# Side-chain chemistry at a nanobody interface with sdz-33

The site on sdz-33, an F-box associated domain-containing protein from Caenorhabditis elegans, posed a mixed chemical problem. Its helices offered leucine, isoleucine and methionine side chains to be shielded from water, while a neighbouring strand offered backbone groups in need of hydrogen-bond partners. All structures here were computed, and every effect on binding was a judgement from a model's assessment of the interface, with nothing measured.

Target sequence: MATVPFPILCLPDFVLQKSLKLMGVVEHLCLSILSKNIKQLIATLKGYPKCFSFKFVPFTSLTVVGERFKHFSFRFDIDESSQNANLRSYTDEGTYITLTVPGFTVKHWIEHVAYVLCRNNSIKLVLWEPNIDEVYEIVKDMRTVEVVIVSSEIQSCHLLKLFPSLRYLGVYKAPISAQILTYNLLHLEVKTKVTLNDILISNCSNFSISGNDVSDKELNFFMRSWIKGSNPRLTKFYIRNSLRVRDPYLETVLFQNIDYIETHKKIYWRTFEISRPDGTKADVMWDPLYNSYFNMTVQH

Starting nanobody: QVQLVESGGGLVQPGGSLRLSCAASGFTFSSSIMTWVRQAPGKGPEWIAVIDSGDSSVRVDSTKGRFTISRDNAKNTLYLQMTSLKPEDTALYYCAKGWPWVQHYMDNRGPGTQVTVSS

The predicted pose of the binder on its target:
Amino acid sequence: MATVPFPILCLPDFVLQKSLKLMGVVEHLCLSILSKNIKQLIATLKGYPKCFSFKFVPFTSLTVVGERFKHFSFRFDIDESSQNANLRSYTDEGTYITLTVPGFTVKHWIEHVAYVLCRNNSIKLVLWEPNIDEVYEIVKDMRTVEVVIVSSEIQSCHLLKLFPSLRYLGVYKAPISAQILTYNLLHLEVKTKVTLNDILISNCSNFSISGNDVSDKELNFFMRSWIKGSNPRLTKFYIRNSLRVRDPYLETVLFQNIDYIETHKKIYWRTFEISRPDGTKADVMWDPLYNSYFNMTVQH
Amino acid sequence: QVQLVESGGGLVQPGGSLRLSCAASGFTFSSSIMTWVRQAPGKGPEWIAVIDSGDSSVRVDSTKGRFTISRDNAKNTLYLQMTSLKPEDTALYYCAKGWPWVQHYMDNRGPGTQVTVSS
């Protein structure tokens, strides 16, 4: 039998693994579709810790979050007749490339990316104007789903039925239901109209509101209600006001009928402390110049 | 022992189409990764597309989807289907064995076929 020369594809696994560790996400994906052997090696590198977001409109895309907040975005080109999908991205050198695997649909790509790059086969969905049933069919066999909805519409009961372990929810542009507000979320982000009553009934731990112009009188009522025991799970409440808000919150209005202590004073930043009767304390701060934000953080 | 011979180039008008072929011998074509590269006069080489034995592929988007790489393992032949050709596509086109990220792909290439797009 003739002796086969040492081919480059027979390099020891530790040498190949060292070379692969110097490459980025895009190179890993390219190599993983071109070589089954290298696909397996990349999957063993205990790759990226999480989380990729999934967006359906205006076009379907996938984002992988790497170390140090690096983000890698991939766009799907879907053939409507076959449902086959190609994946497009930039390399680190700025070359725009297209990846093709015969017969791959969006679902196949998500499974492939999760297998090759992600430790836990867990996903985060970012949904623009979603067809919720179509999304479910793509991801139903995957572990643990965290959802951010950024569409103008929401089907509250349907969403909660499909994703019973929901911890993170963003609701943009659609009316928010009491069912969502009262759900035991870790984080709720809202970019749609909310009333003071909506804030008071919320049961999330972290509540972020954008695109609403909440007055200092309304915040005074909220804080007085919190002191009396409202929002018992709340640890952080954050408001980003409209860019058109020009009058700063007035300290005298915000803290009317509230005992408080100023705990920090700088030219651009002041912090205050309020307390419940049981000794639970919260830090309060806001933008003193342009009223661009308000923050309340419960101390532990 | 690797032999790669390109054919199918020539003069074509803007908007035209060509199909380039690469006949392979001296290695197991059906299990090899194959690449198309082009080099315009006075410019460095630019890889265009790579394909594996199972027809998975990666292509550079500078061709904007006008070029399609394919292979026929029964005929040991690699193809590049080119459509909607433009004057900037004028180059020497050659095939290579291996990946565009491996420096030795230039040592395993054919002599190329000239594509000229001109009115």

Residues are numbered sequentially along each chain, without an antibody numbering scheme.

In the starting model, binder Ser57, Arg59 and Asp61 paired their backbones with target Thr100, Thr98 and Tyr96, and Asp61 formed a salt bridge with target Arg88. Binder Ile33, Val50 and Asp52 gathered around target Leu34, while Trp99 and Trp101 of the binder's CDR3 loop lay against the helices. Each variant was compared with the baseline, the best design up to that point.

## S56I+V102M

This pair gave a large predicted loss. Binder Ser56 had rested against target Val101, and binder Val102 had only grazed target Ile8. Both mutations added hydrophobic bulk, but the variant could not be placed reliably on the target, so neither could be singled out as the cause. The starting design remained the baseline.

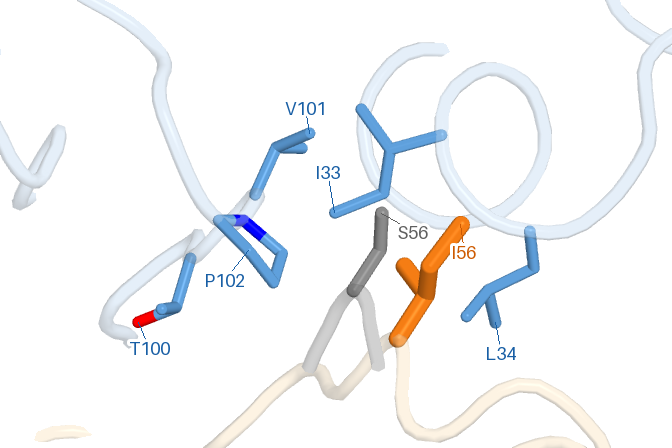
S56I near target Ile33, Val101 and Pro102, with the old side chain in gray, the new one in orange and target residues in blue. The close-ups each come from a single predicted structure, whose polar contacts are dashed; the text counts only contacts that most of the models share.

## W99Y+V102F

Together, these CDR3 mutations were predicted to strengthen binding, and both were carried forward. Binder Trp99 had touched target Leu9, Leu31, Ser35 and Ile38; the smaller Tyr99 met Leu31, Leu34 and Ile38. Where valine had made little contact, binder Phe102 reached target Leu16, Met23 and Leu31. The ring plausibly covered a hydrophobic patch that valine left open, although this comparison could not divide the credit.

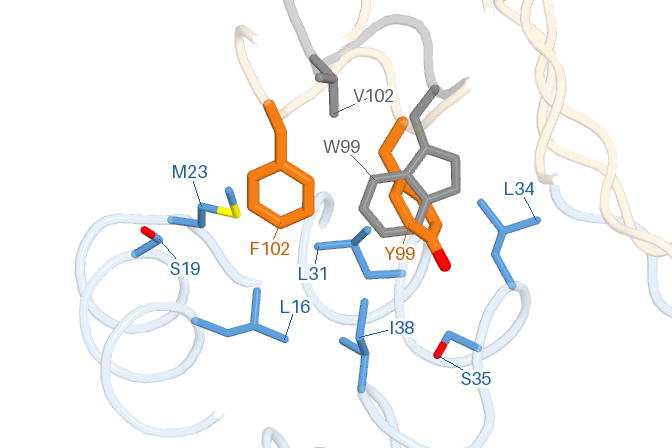
W99Y+V102F with target Leu16, Met23, Leu31, Leu34 and Ile38.

## Y99W+F102M

A large predicted loss followed, and the baseline stood. The contacts of binder Tyr99 and Phe102 with the helices gave way to an uncertain binding mode. Methionine is hydrophobic but more flexible than phenylalanine, and may have filled the site less well. Its effect could not be separated from that of the returning tryptophan.

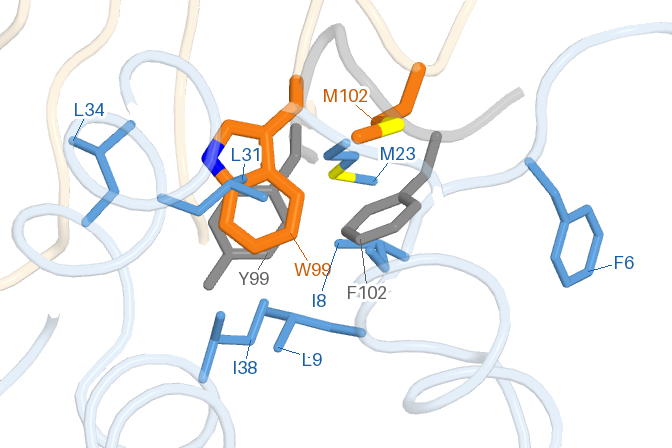
Y99W+F102M with target Leu9, Met23, Leu31, Leu34 and Ile38.

## I33Y

This CDR1 mutation was predicted to weaken binding and was dropped. Binder Ile33 had touched target Leu34. Tyrosine kept that contact, hydrogen-bonded to the Leu34 backbone and reached target Ile8 and Ser35. Elsewhere, CDR3 gained contacts, but binder Asp61 lost a hydrogen bond to target Thr98 that had appeared with W99Y+V102F. The larger ring may have disturbed the fit along the strand; added contacts alone did not make a better design.

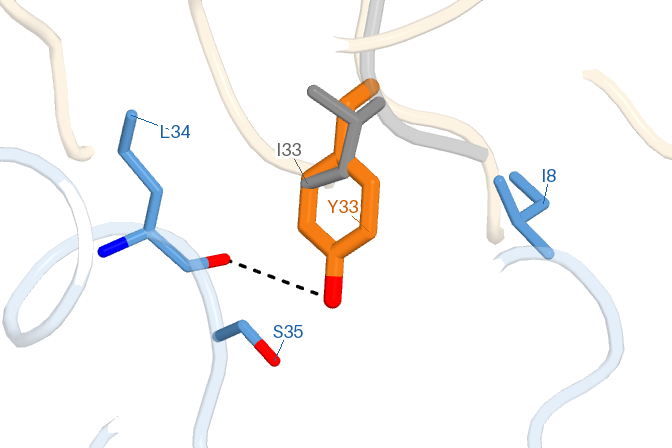
I33Y beside target Ile8, Leu34 and Ser35.

## V58T+Y99W

The combination was predicted to weaken binding greatly, so neither mutation was kept. Binder Val58 had nestled among target Cys30, Ile33, Leu34 and Ile97, and binder Tyr99 against target Leu31, Leu34 and Ile38. The variant had no dependable placement. Added polarity at position 58, added bulk at 99, or both could have been responsible.

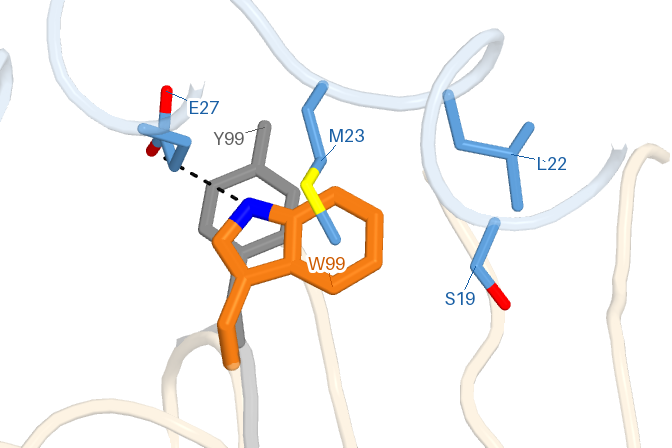
Y99W, with the old binder overlaid on the new pose, near target Ser19, Leu22, Met23 and Glu27.

## S57K

Predicted binding was essentially unchanged, and serine stayed. Either residue at binder position 57 made the same backbone hydrogen bond with target Thr100, which probably explained why a long, charged side chain was tolerated. In CDR3, Tyr99 picked up target Ile8 and Leu9, and Phe102 exchanged target Leu31 for Pro5, to no net benefit.

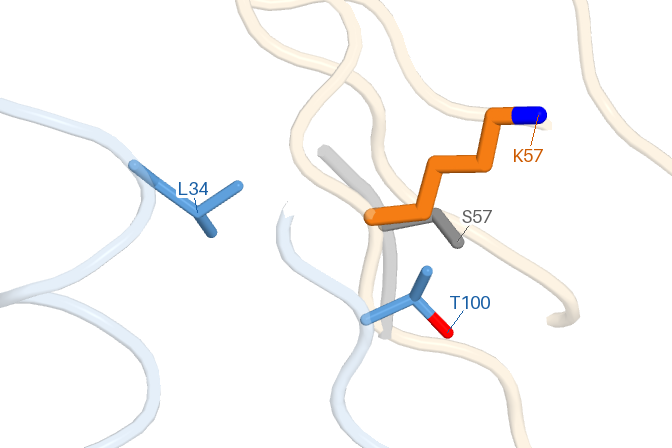
S57K with target Leu34 and Thr100.

## S57T

Threonine brought a slight predicted gain and entered the baseline. The backbone bond from binder position 57 to target Thr100 persisted, and no new contact explained the difference. As a beta-branched residue, threonine favors an extended backbone more than serine or lysine does, so it may have steadied the strand pairing.

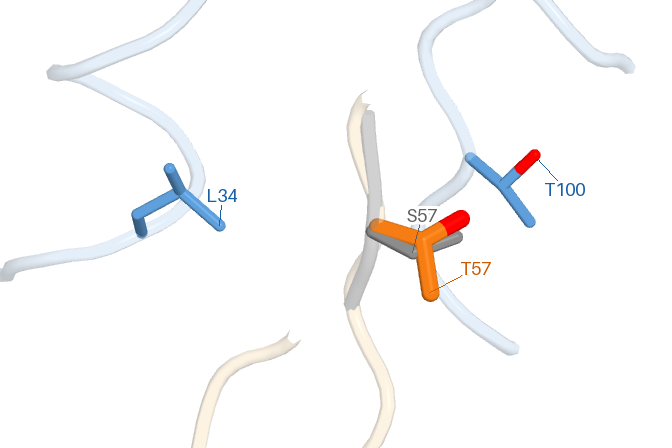
S57T with target Leu34 and Thr100.

## V58T

On its own, V58T caused a large predicted loss and was discarded. Binder Val58 had bridged the target's helical Cys30, Ile33 and Leu34 and its strand residue Ile97; with threonine, no trustworthy complex emerged. The two side chains have nearly the same shape, so the likely cost was burying a hydroxyl in place of a methyl group. This mutation could also have sufficed for the loss with V58T+Y99W.

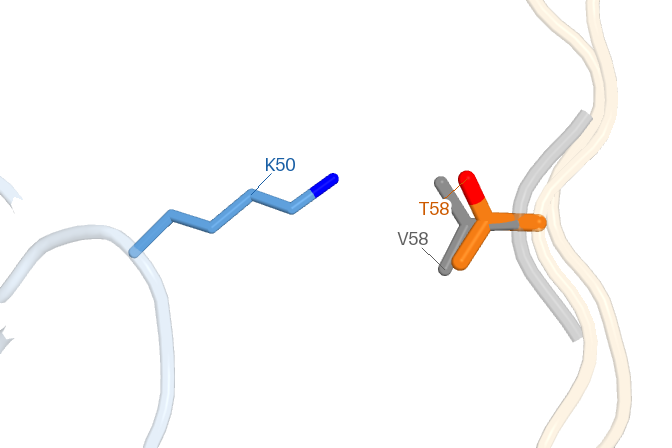
V58T, with the old binder overlaid on the new pose, near target Lys50.

## D52I

Isoleucine was predicted to weaken binding sharply, leaving the baseline as it was. Binder Asp52 had lain against target Leu34, which might have seemed a natural partner for a hydrophobic residue. Yet the variant found no convincing position on the target. One possibility was that a bulky, branched side chain crowded this spot or distorted CDR2.

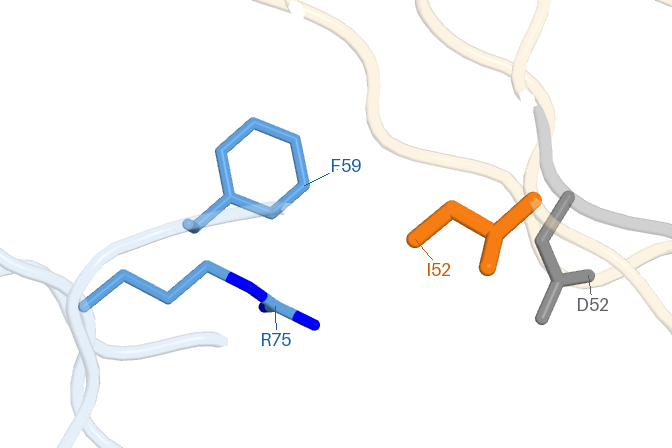
D52I, with the old binder overlaid on the new pose, near target Phe59 and Arg75.

## F102V

Restoring valine produced a predicted loss, so phenylalanine was retained. Binder Phe102 had spanned target Leu16, Met23 and Leu31, whereas Val102 reached only Leu16. A new hydrogen bond from binder Tyr99 to target Ser35 did not compensate. This variant isolated position 102 and favored phenylalanine over valine, probably for its longer reach.

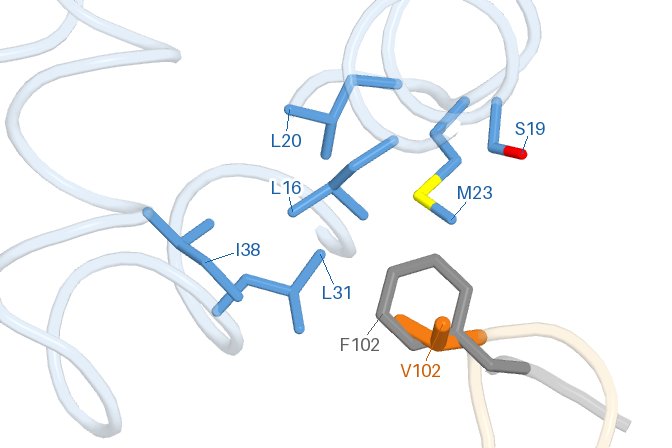
F102V among target Leu16, Met23, Leu31 and Ile38.

## D52S

Serine yielded a predicted gain and was carried forward. Like aspartate, binder Ser52 touched target Leu34, and nearby binder Ser56 now hydrogen-bonded to the backbone of target Ile33. A small, neutral residue may have let CDR2 settle closer while avoiding a charge beside leucine. Removing the charge was evidently not enough, since D52I had done that too.

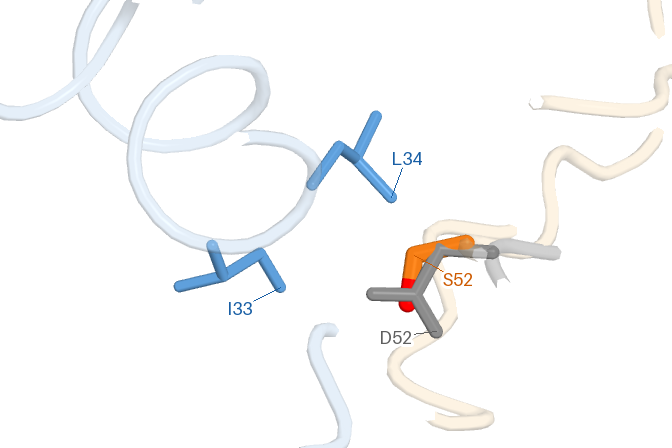
D52S beside target Ile33 and Leu34.

## W101Y

This exchange left predicted binding about level and was not adopted. Binder Trp101 had covered target Glu27, Cys30, Leu31 and Leu34, while Tyr101 touched Met23 and Glu27. Its neighbours adjusted: binder Tyr99 traded target Ile38 for Cys30, binder Ser56 leaned onto target Ile33, and binder Phe102 lost target Met23 and Leu31. The aromatic residues seemed able to share this surface in more than one way.

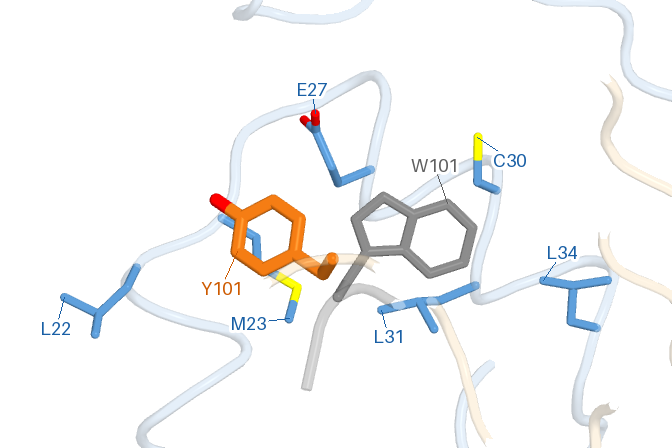
W101Y with target Met23, Glu27, Cys30, Leu31 and Leu34.

## V50Y+F102R

These mutations were predicted to weaken binding and were set aside. Binder Tyr50 touched target Leu34, as valine had. Binder Arg102 kept target Met23 and hydrogen-bonded to the backbones of Ser19 and Leu22, but gave up phenylalanine's contacts with Leu16, Leu31 and Ile38. The nanobody shifted, drawing its Val58 off target Ile33 and Leu34, and its Tyr99 off Leu34. That lost hydrophobic contact may have outweighed the new bonds, though either mutation could have driven the shift.

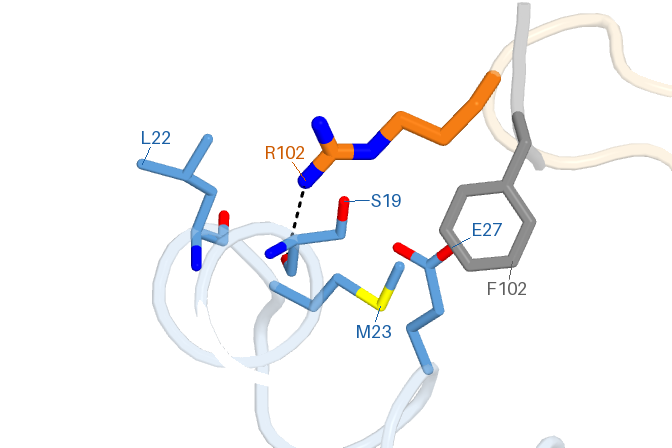
F102R, with the old binder overlaid on the new pose, near target Ser19, Leu22, Met23 and Glu27.

## S56T+F102K

The predicted effect was neutral, and the baseline held. Binder Lys102 made no lasting target contact, and binder Tyr99 lost target Leu34 and Ile38. Binder Thr56 kept target Val101 and rested against target Ile33 in place of serine's hydrogen bond, while binder Asp55 gained target Pro102. The CDR2 contacts may have offset the CDR3 losses, or phenylalanine may have mattered less than F102V suggested.

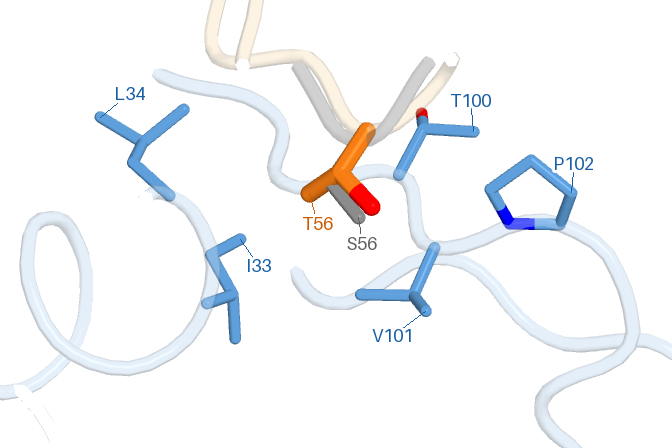
S56T near target Ile33, Val101 and Pro102.

## W99Y+V102F+S57T+D52S

The best design overall carried these four mutations. It showed a large predicted gain over the start, with a confidently modelled interface.

Final nanobody: QVQLVESGGGLVQPGGSLRLSCAASGFTFSSSIMTWVRQAPGKGPEWIAVISSGDSTVRVDSTKGRFTISRDNAKNTLYLQMTSLKPEDTALYYCAKGYPWFQHYMDNRGPGTQVTVSS

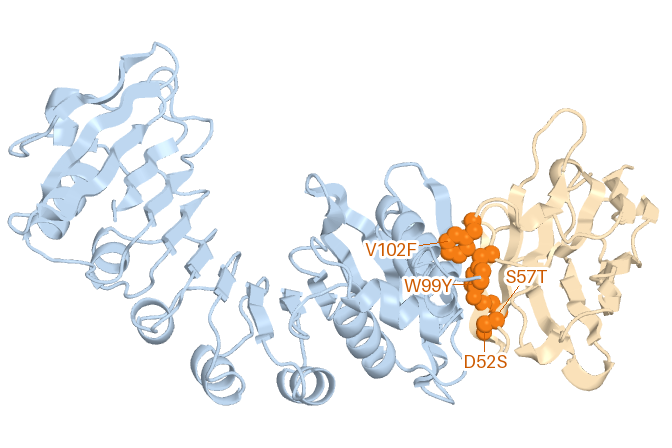
The final complex, with the target in pale blue, the binder in pale orange and the side chains changed by D52S+S57T+W99Y+V102F as orange spheres.

## What sdz-33 asked of a binder

Along the target strand, the predictions favored backbone pairing through binder positions 57, 59 and 61, with threonine slightly preferred at 57 and Asp61 facing target Arg88. Around target Leu34, they favored compact binder residues: nonpolar valine at 58, small neutral serine at 52, and isoleucine over tyrosine at 33. Across the helices, they favored aromatic binder residues, with Tyr99 alongside Phe102 and either tryptophan or tyrosine at 101, although Lys102 was tolerated together with Thr56.

The clearest things to avoid in the binder were a hydroxyl at 58 and isoleucine at 52, followed by tyrosine at 33 and valine at 102. Met102 accompanied large predicted losses but was never tested alone.